Designing a minibinder for RNA polymerase subunit Rpo4

The surface this binder covers on Rpo4, a subunit of DNA-directed RNA polymerase from the TACK group of archaea, combines an exposed strand with neighboring helices. Nonpolar side chains lie there among charged ones. Every structure and outcome here is a computational prediction, and none comes from an experiment.

Target sequence: MMDLAERGPQNRRALTLAEVKALVFDRWSSSVESLTLDQRRLLIYLSKFTKVSDPKRAREAVEELMNRFKLKEEHAVMIVNILPEDEEELRAYLFKDYPLLSQQDYKEMLNLLKSLRE

Starting binder, 67 residues: GLLIITVTIYFKDGTYVELPFLKNLKDGKVDVDIIVEVIEAAFKKVPKEHGKPFEDAKAFTIEIEEQ

Co-folded model of the target and the binder:
């Protein structure tokens, strides 16, 4: 398991939802019967929010987005977690920080994101 | 040292909320327990303090930043 906060002297780390879900489910797996109502509610929301279930697959997509489109980690994680469904939604999240991305960039990015959808 | 753990929650209407949590960790280690605590705290805050039900959320992110 990746120690997400202690992997080294990084100023900033962003977690994919797949990674968060894996951490929380593993931490609470032995105590499912004793979880509070709020904790059970969080498990339910993590199940609903996590669109890419495999943490390795989600992280690989983040790295591809960073490498191909020069996105910072935080923005790559944001769009993998949200998994925008169309180009307009994707542009709304990225245009402010990446005004030089081309229409072709957005199309390629969206194709990558569509391949992750389960 | 000091860490800021920010949970950002994105809603179906295109809005978002950023919830920062400051943690002072004497041994410099952030573990699963701290991350789980922060996520739980963020989800408790949103309906009570920001007037948004959980059903309006569509995604969230967690960022960990060392100071």
């Amino acid at each position: 398991m990746m120690d997400l906060a202690e992997r080294g002297p990084q100023n900033r780390r962003a977690l994919t939802l797949a990674e968060v879900k894996a951490l929380v489910f593993d931490r609470w797996s032995s105590s499912v019967e004793s979880l509070t109502l709020d904790q059970r509610r969080l498990l339910i929301y993590l199940s609903k929010f996590t669109k890419v279930s495999d943490p390795k697959r989600a992280r690989e997509a983040v790295e591809e987005l960073m490498n191909r489109f020069k996105l910072k980690e935080e923005h790559a994680v944001m769009i993998v977690n949200i998994l925008p469904e169309d180009e307009e939604e994707l542009r709304a999240y990225l245009f402010k920080d990446y005004p030089l991305l081309s229409q072709q960039d957005y199309k390629e990015m969206l194709n990558l994101l569509k391949s992750l959808r389960e | 040292g000091l860490l800021i753990i920010t949970v950002t929650i994105y809603f179906k209407d295109g809005t978002y909320v950023e919830l920062p949590f400051l943690k002072n960790l004497k041994d410099g280690k952030v573990d699963v327990d701290i991350i789980v605590e922060v996520i739980e705290a963020a989800f408790k805050k949103v309906p009570k303090e920001h007037g948004k039900p959980f059903e309006d959320a569509k995604a969230f992110t967690i960022e960990i930043e060392e100071q």

The binder's third strand pairs with the target's strand at N11, R13 and L15, while its first helix lies against the target's L23, R27, W28 and L42. Each variant makes replacements in the incumbent, the best binder so far, and is compared with it.

How does T61S rate for predicted binding: helpful, harmful or neutral? Neutral. In the binder's third strand, T61 rests against the target's M78 and N81. Serine, a methyl group smaller, gives up that packing and hydrogen-bonds to N81, apparently an even trade. The starting design remains the incumbent.

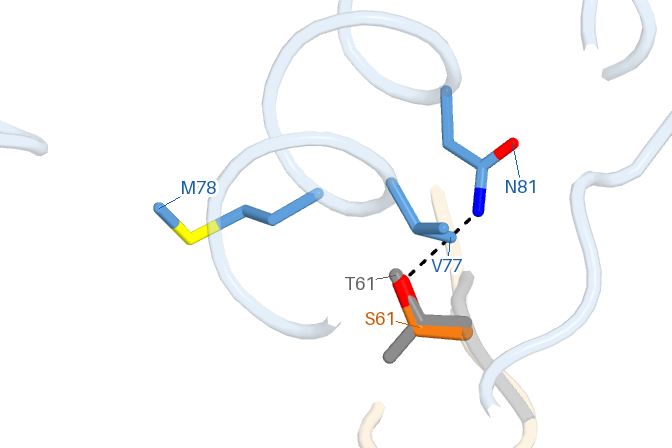
T61S beside the target's V77, M78 and N81, with the old side chain gray, the new one orange and target residues blue. Each close-up shows one of several predicted models, with close polar atoms joined by dashes; the text follows the consensus of the predictions, so the two can differ.

How does the K58H variant stack up against the incumbent on predicted binding? Roughly level, so it is set aside. K58, in the same strand, forms a salt bridge with the target's E89 and hydrogen bonds with Y93 and K51. The shorter histidine loses these but meets I82 and makes a backbone hydrogen bond to N81, which may compensate.

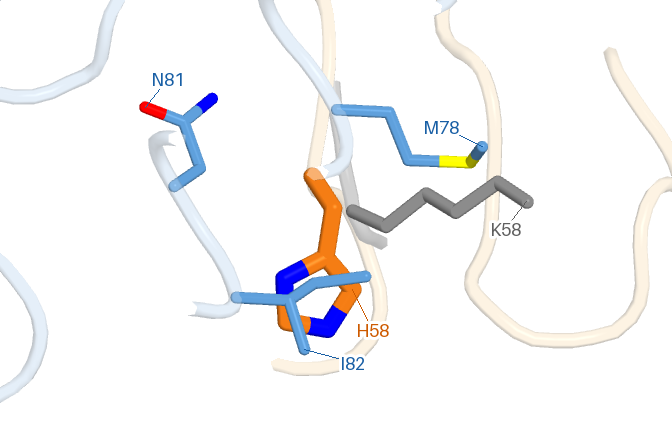
K58H near the target's M78, N81 and I82, with the old binder laid onto the new pose.

Would E40A with F60V make the binder's predicted binding worse or better? Neither, and the incumbent stays. The helix residue E40 only grazes the target, and alanine makes no lasting contact. In the third strand, F60 lies among the target's L17, V20, L46 and F49, whereas valine touches Y45 and keeps the backbone bond to N81. The contacts do not explain why losing so much packing goes unpenalized.

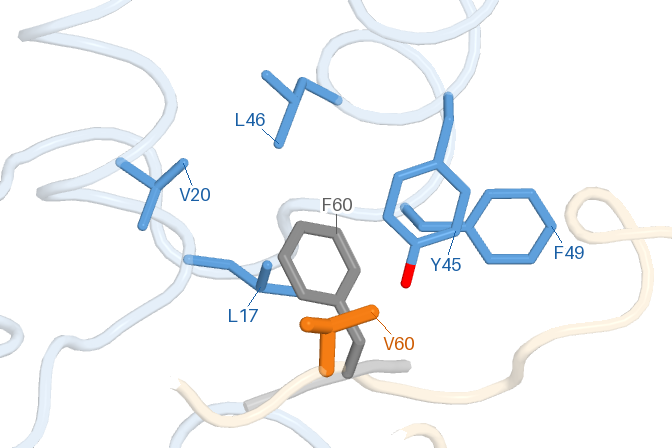
F60V with the target's L17, V20, Y45, L46 and F49.

Does E40G render the binder less effective in the model? No, it is about equally effective and is not kept. Glycine removes a side chain that merely brushes the target around D38, Q39 and L42, so there seems to be little to lose.

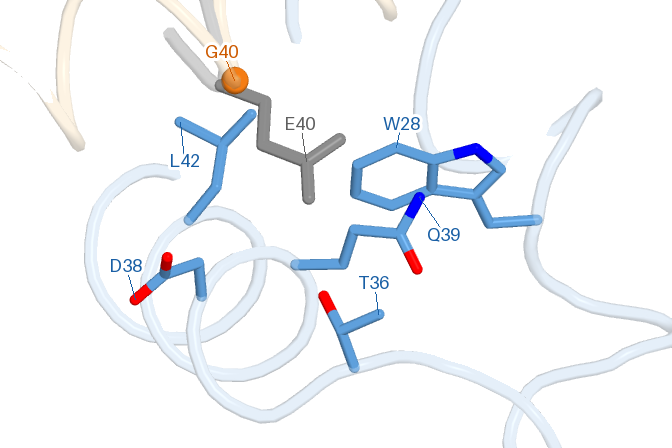
E40G with the target's W28, T36, D38, Q39 and L42.

Is F43L with K44Y predicted to help, hurt or be neutral? It is neutral, leaving the incumbent in place. In the binder's helix, F43 contacts the target's L42 and Y45, and leucine retains only L42. Tyrosine gives up the salt bridge from K44 to the target's D38 and finds no steady partner. Neither lost interaction appears essential.

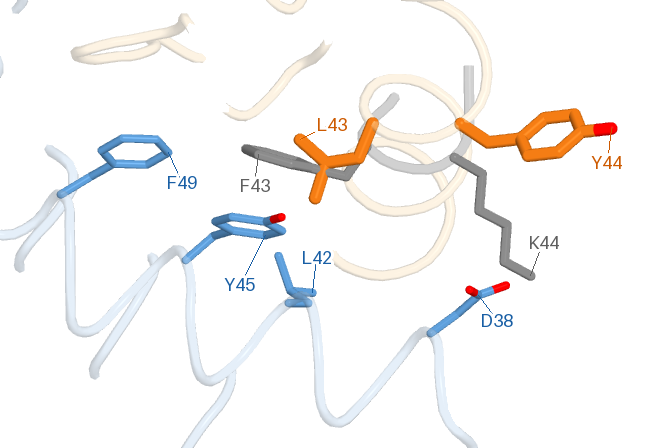
F43L and K44Y with the target's D38, L42, Y45 and F49.

Where does the E63L variant stand against the incumbent on predicted binding? Far ahead, and it becomes the incumbent. In the third strand, E63 forms a salt bridge with the target's R12 but also sits close to the negative E74. Leucine lies against R12 and A14, and the binder's E65 and E66 gain packing with the target's strand. Removing the repulsion and adding nonpolar contact probably outweigh the lost bridge.

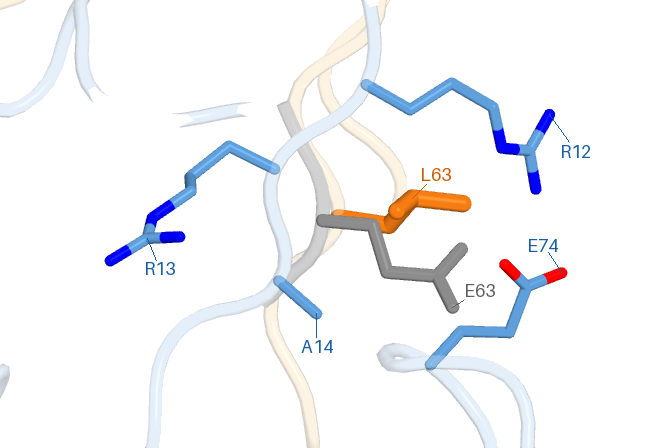
E63L with the target's R12, R13, A14 and E74.

Would F43Q make modelled binding worse or better? Better, and the replacement is carried forward. In this incumbent, the helix residue F43 touches the target's F49. Glutamine lies against Y45 instead, while the binder's K44 loses its salt bridge to D38. A flexible side chain may fit here more easily than a rigid ring, though the contacts offer no clear explanation.

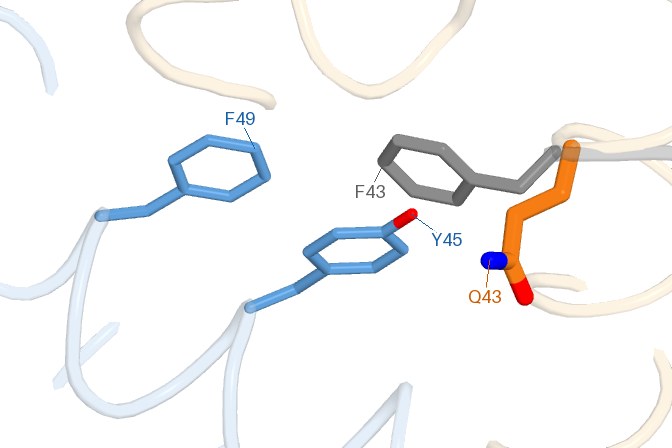
F43Q with the target's Y45 and F49.

Does E65Y make the binder less effective in the prediction? Yes, less effective, so E65 stays. This strand glutamate both lies along the target's R12 and forms a salt bridge with it. Tyrosine preserves the packing but cannot supply the charge, which is the likely cost.

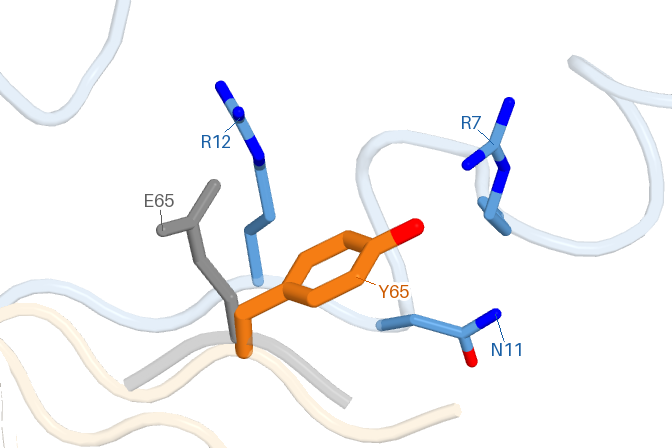
E65Y with the target's R7, N11 and R12.

How does V36E with L63E rate in the model: helpful, harmful or neutral? Very harmful, and both are discarded. At helix position 36, glutamate keeps valine's contacts with the target's W28 and L42 but loses V24, placing a charge in nonpolar surroundings. E63 regains its bridge to R12 and its closeness to E74, while the binder's E65 loses its own bridge. The earlier E63L result implicates position 63, but the share due to V36E is unknown.

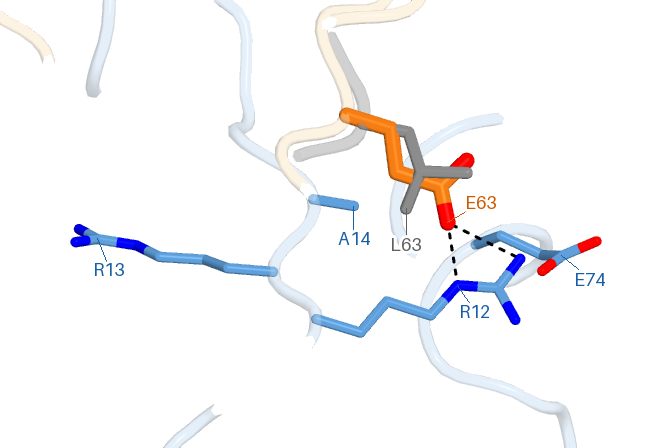
L63E with the target's R12, R13, A14 and E74.

How does the variant with E40L and Q43M compare with the incumbent on predicted binding? It comes out ahead and takes over. Where E40 hardly reaches the target, leucine settles against D38, Q39 and L42. Methionine exchanges glutamine's contact with Y45 for R41 and L42, and the binder's E55 gains a salt bridge to R41. Fuller nonpolar coverage of this target helix is a plausible cause, but neither replacement can be credited alone.

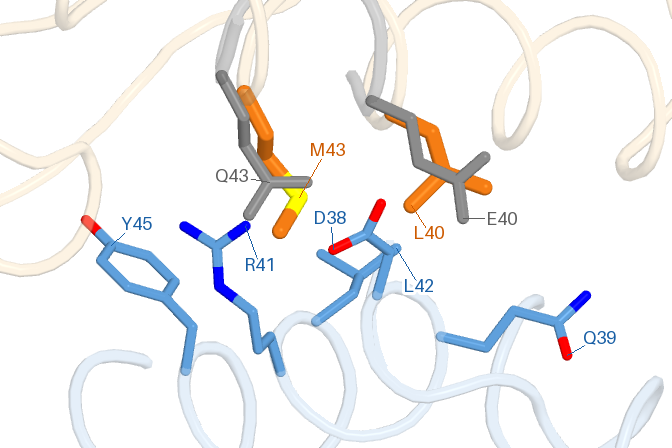
E40L and Q43M with the target's D38, Q39, R41, L42 and Y45.

Would F60L with E66K leave predicted binding worse or better? Worse, so the incumbent holds. F60 now contacts the target's L17, Y45 and L46, and leucine loses L46. At the end of the same strand, lysine keeps E66's backbone pairing with the target's N11 and adds a salt bridge to D3 and contact with A5. These additions evidently fall short, though this variant cannot separate the two effects.

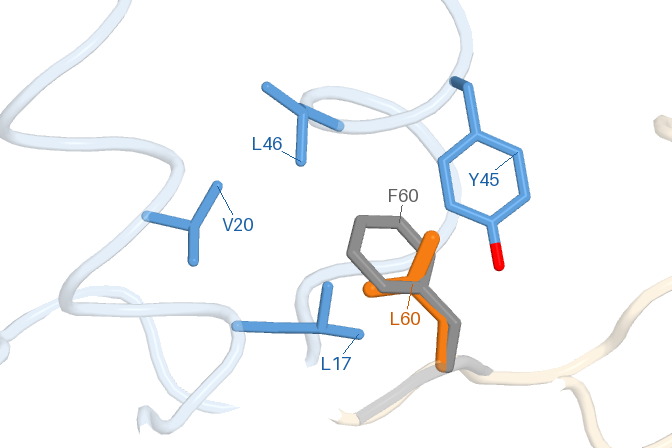
F60L with the target's L17, V20, Y45 and L46.

Is the binder predicted to be less effective with T61V? No, it is about equally effective, and T61 stays. Valine has nearly threonine's shape and touches the same target residues, V77 and M78, suggesting that the hydroxyl matters little.

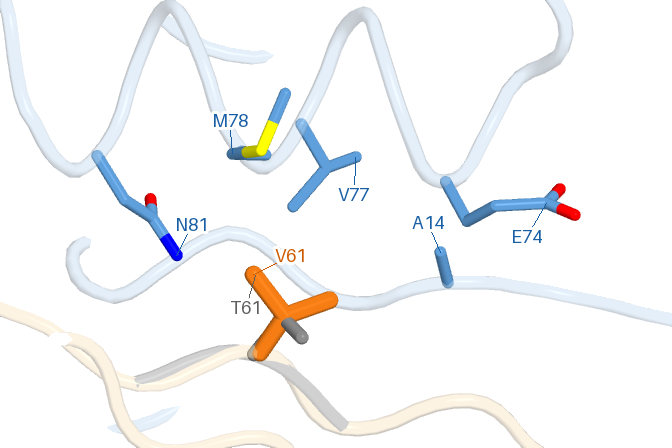
T61V with the target's A14, E74, V77, M78 and N81.

Does A59S help, hurt or leave modelled binding unchanged? It leaves it about unchanged and is not adopted. The strand residue A59 nestles against the target's N81 and I82, with a backbone hydrogen bond to Y45. Serine keeps all this and adds a hydrogen bond to the backbone of N81, perhaps only repaying the cost of taking its hydroxyl out of water.

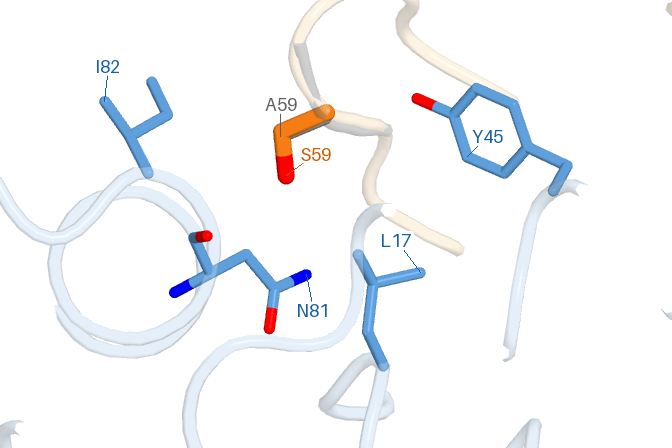
A59S with the target's L17, Y45, N81 and I82.

How does T61V with I64L stack up against the incumbent in the prediction? Roughly level, so neither is kept. Valine again meets the target's V77 and M78, and leucine maintains I64's backbone pairing with R13. A few contacts elsewhere fade, but both replacements are conservative, and strand pairing relies on main-chain atoms that they leave in place.

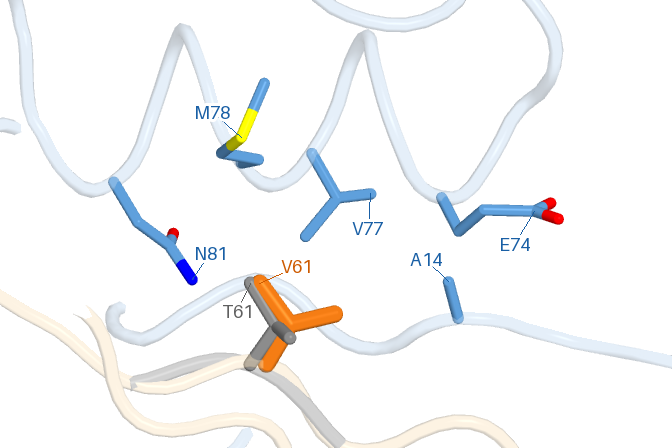
T61V, from the paired variant, with the target's A14, E74, V77, M78 and N81.

Would Y10Q with E55K make computed binding worse or better? Neither, and the incumbent remains. Y10, in the binder's first strand, covers the target's M78 and I82, while glutamine reaches only I82. In the binder's loop, lysine gives up E55's salt bridge to R41 and only skims Y45 and K48. The binder's V36 gains packing with V24 and L42, which may offset the losses.

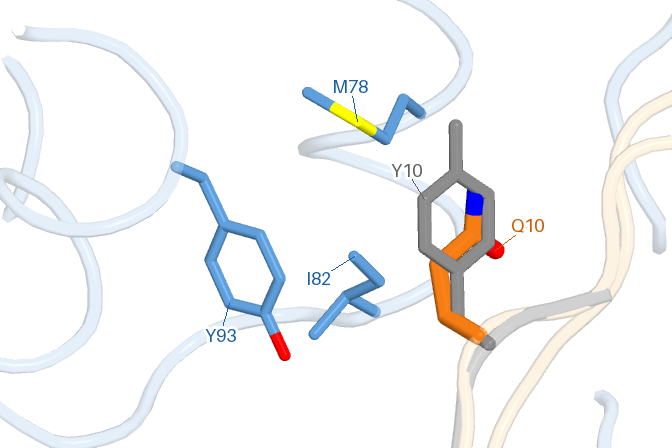
Y10Q with the target's M78, I82 and Y93.

Does G14K render the binder less effective in the model? No, about equally effective, and it is set aside. G14, in the binder's second strand, has no stable contact with the target. Lysine reaches E89 and A92 without forming a salt bridge, and such peripheral contact seems to add little.

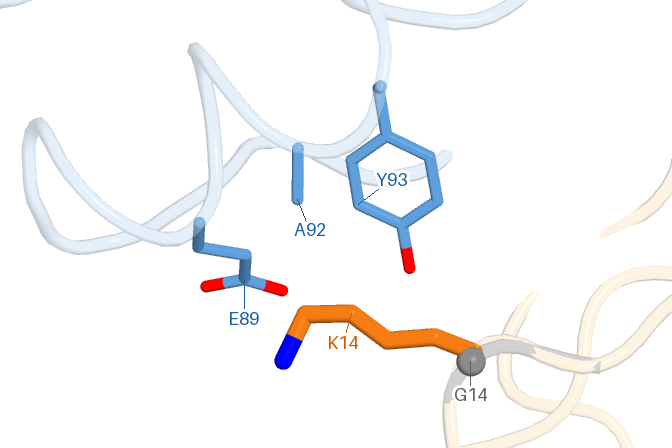
G14K with the target's E89, A92 and Y93.

How does F60L alone rate for predicted binding: helpful, harmful or neutral? Very harmful, so F60 stays. Leucine keeps the target's L17 and Y45 but again loses L46. A backbone hydrogen bond to Y45 appears at position 60 as the one from the binder's A57 disappears. The ring seems to fill this site better in the present incumbent, but size is no general explanation, since the smaller valine was tolerated earlier alongside E40A.

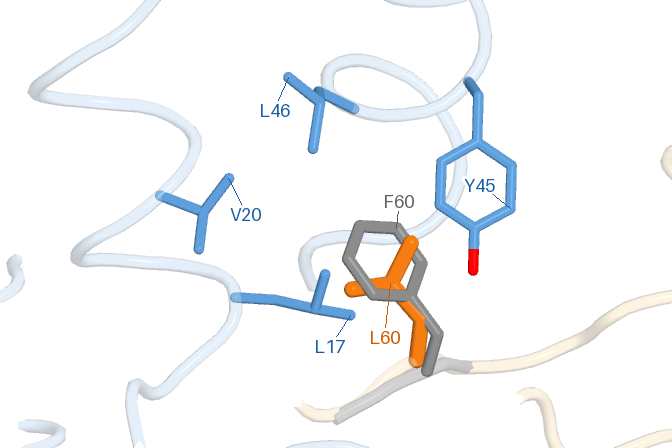
F60L as a single replacement, with the target's L17, V20, Y45 and L46.

Where does the A57V variant stand against the incumbent on predicted binding? Far behind, and it is dropped. The loop residue A57 makes a backbone hydrogen bond to the target's Y45. Valine loses it and touches F49, while the binder's M43 and E55 both lose hold of R41. The branched side chain may displace the loop and disturb its neighbors.

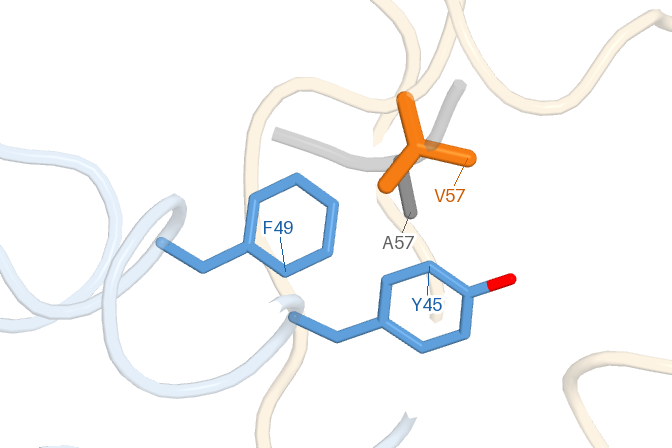
A57V with the target's Y45 and F49.

The best design overall carries E40L, F43M (by way of glutamine) and E63L. It is predicted to bind far better than the start, with a confidently modelled interface.

Final binder: GLLIITVTIYFKDGTYVELPFLKNLKDGKVDVDIIVEVILAAMKKVPKEHGKPFEDAKAFTILIEEQ

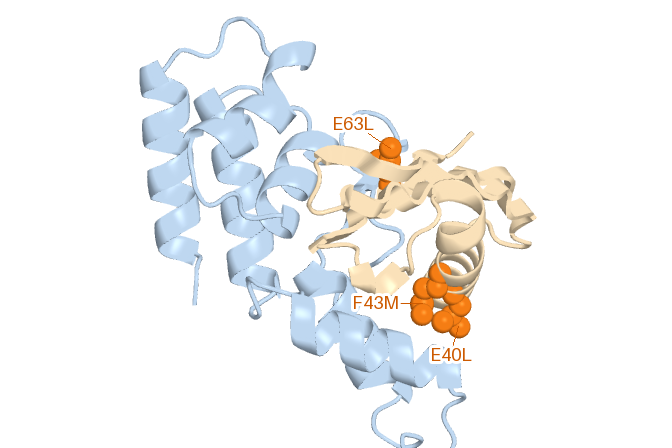
The final complex, with the target pale blue, the binder pale orange and side chains that differ from the start as orange spheres.

The predictions favor a binder that pairs its backbone with the target's N11, R13 and L15 through positions 66, 64 and 62. Along that strand, they favor leucine at binder position 63, near the target's E74, and glutamate at 65 to pair with R12. Charge placement appears decisive: an acid suits one position and is disfavored just two residues away.

Against the target's helices, the predictions favor leucine at binder position 40 together with methionine at 43 around the target's L42, with V36 retained beside W28. In this setting they also favor phenylalanine at 60, among the target's L17, Y45 and L46, and a small alanine at 57. Binder positions 10, 14, 55, 58, 59, 61 and 64 tolerate the replacements tried, and extra contacts there bring no clear predicted gain. The changes to avoid are restoring the acid at 63, trading the acid at 65 for tyrosine, shrinking 60 to leucine and enlarging 57 to valine.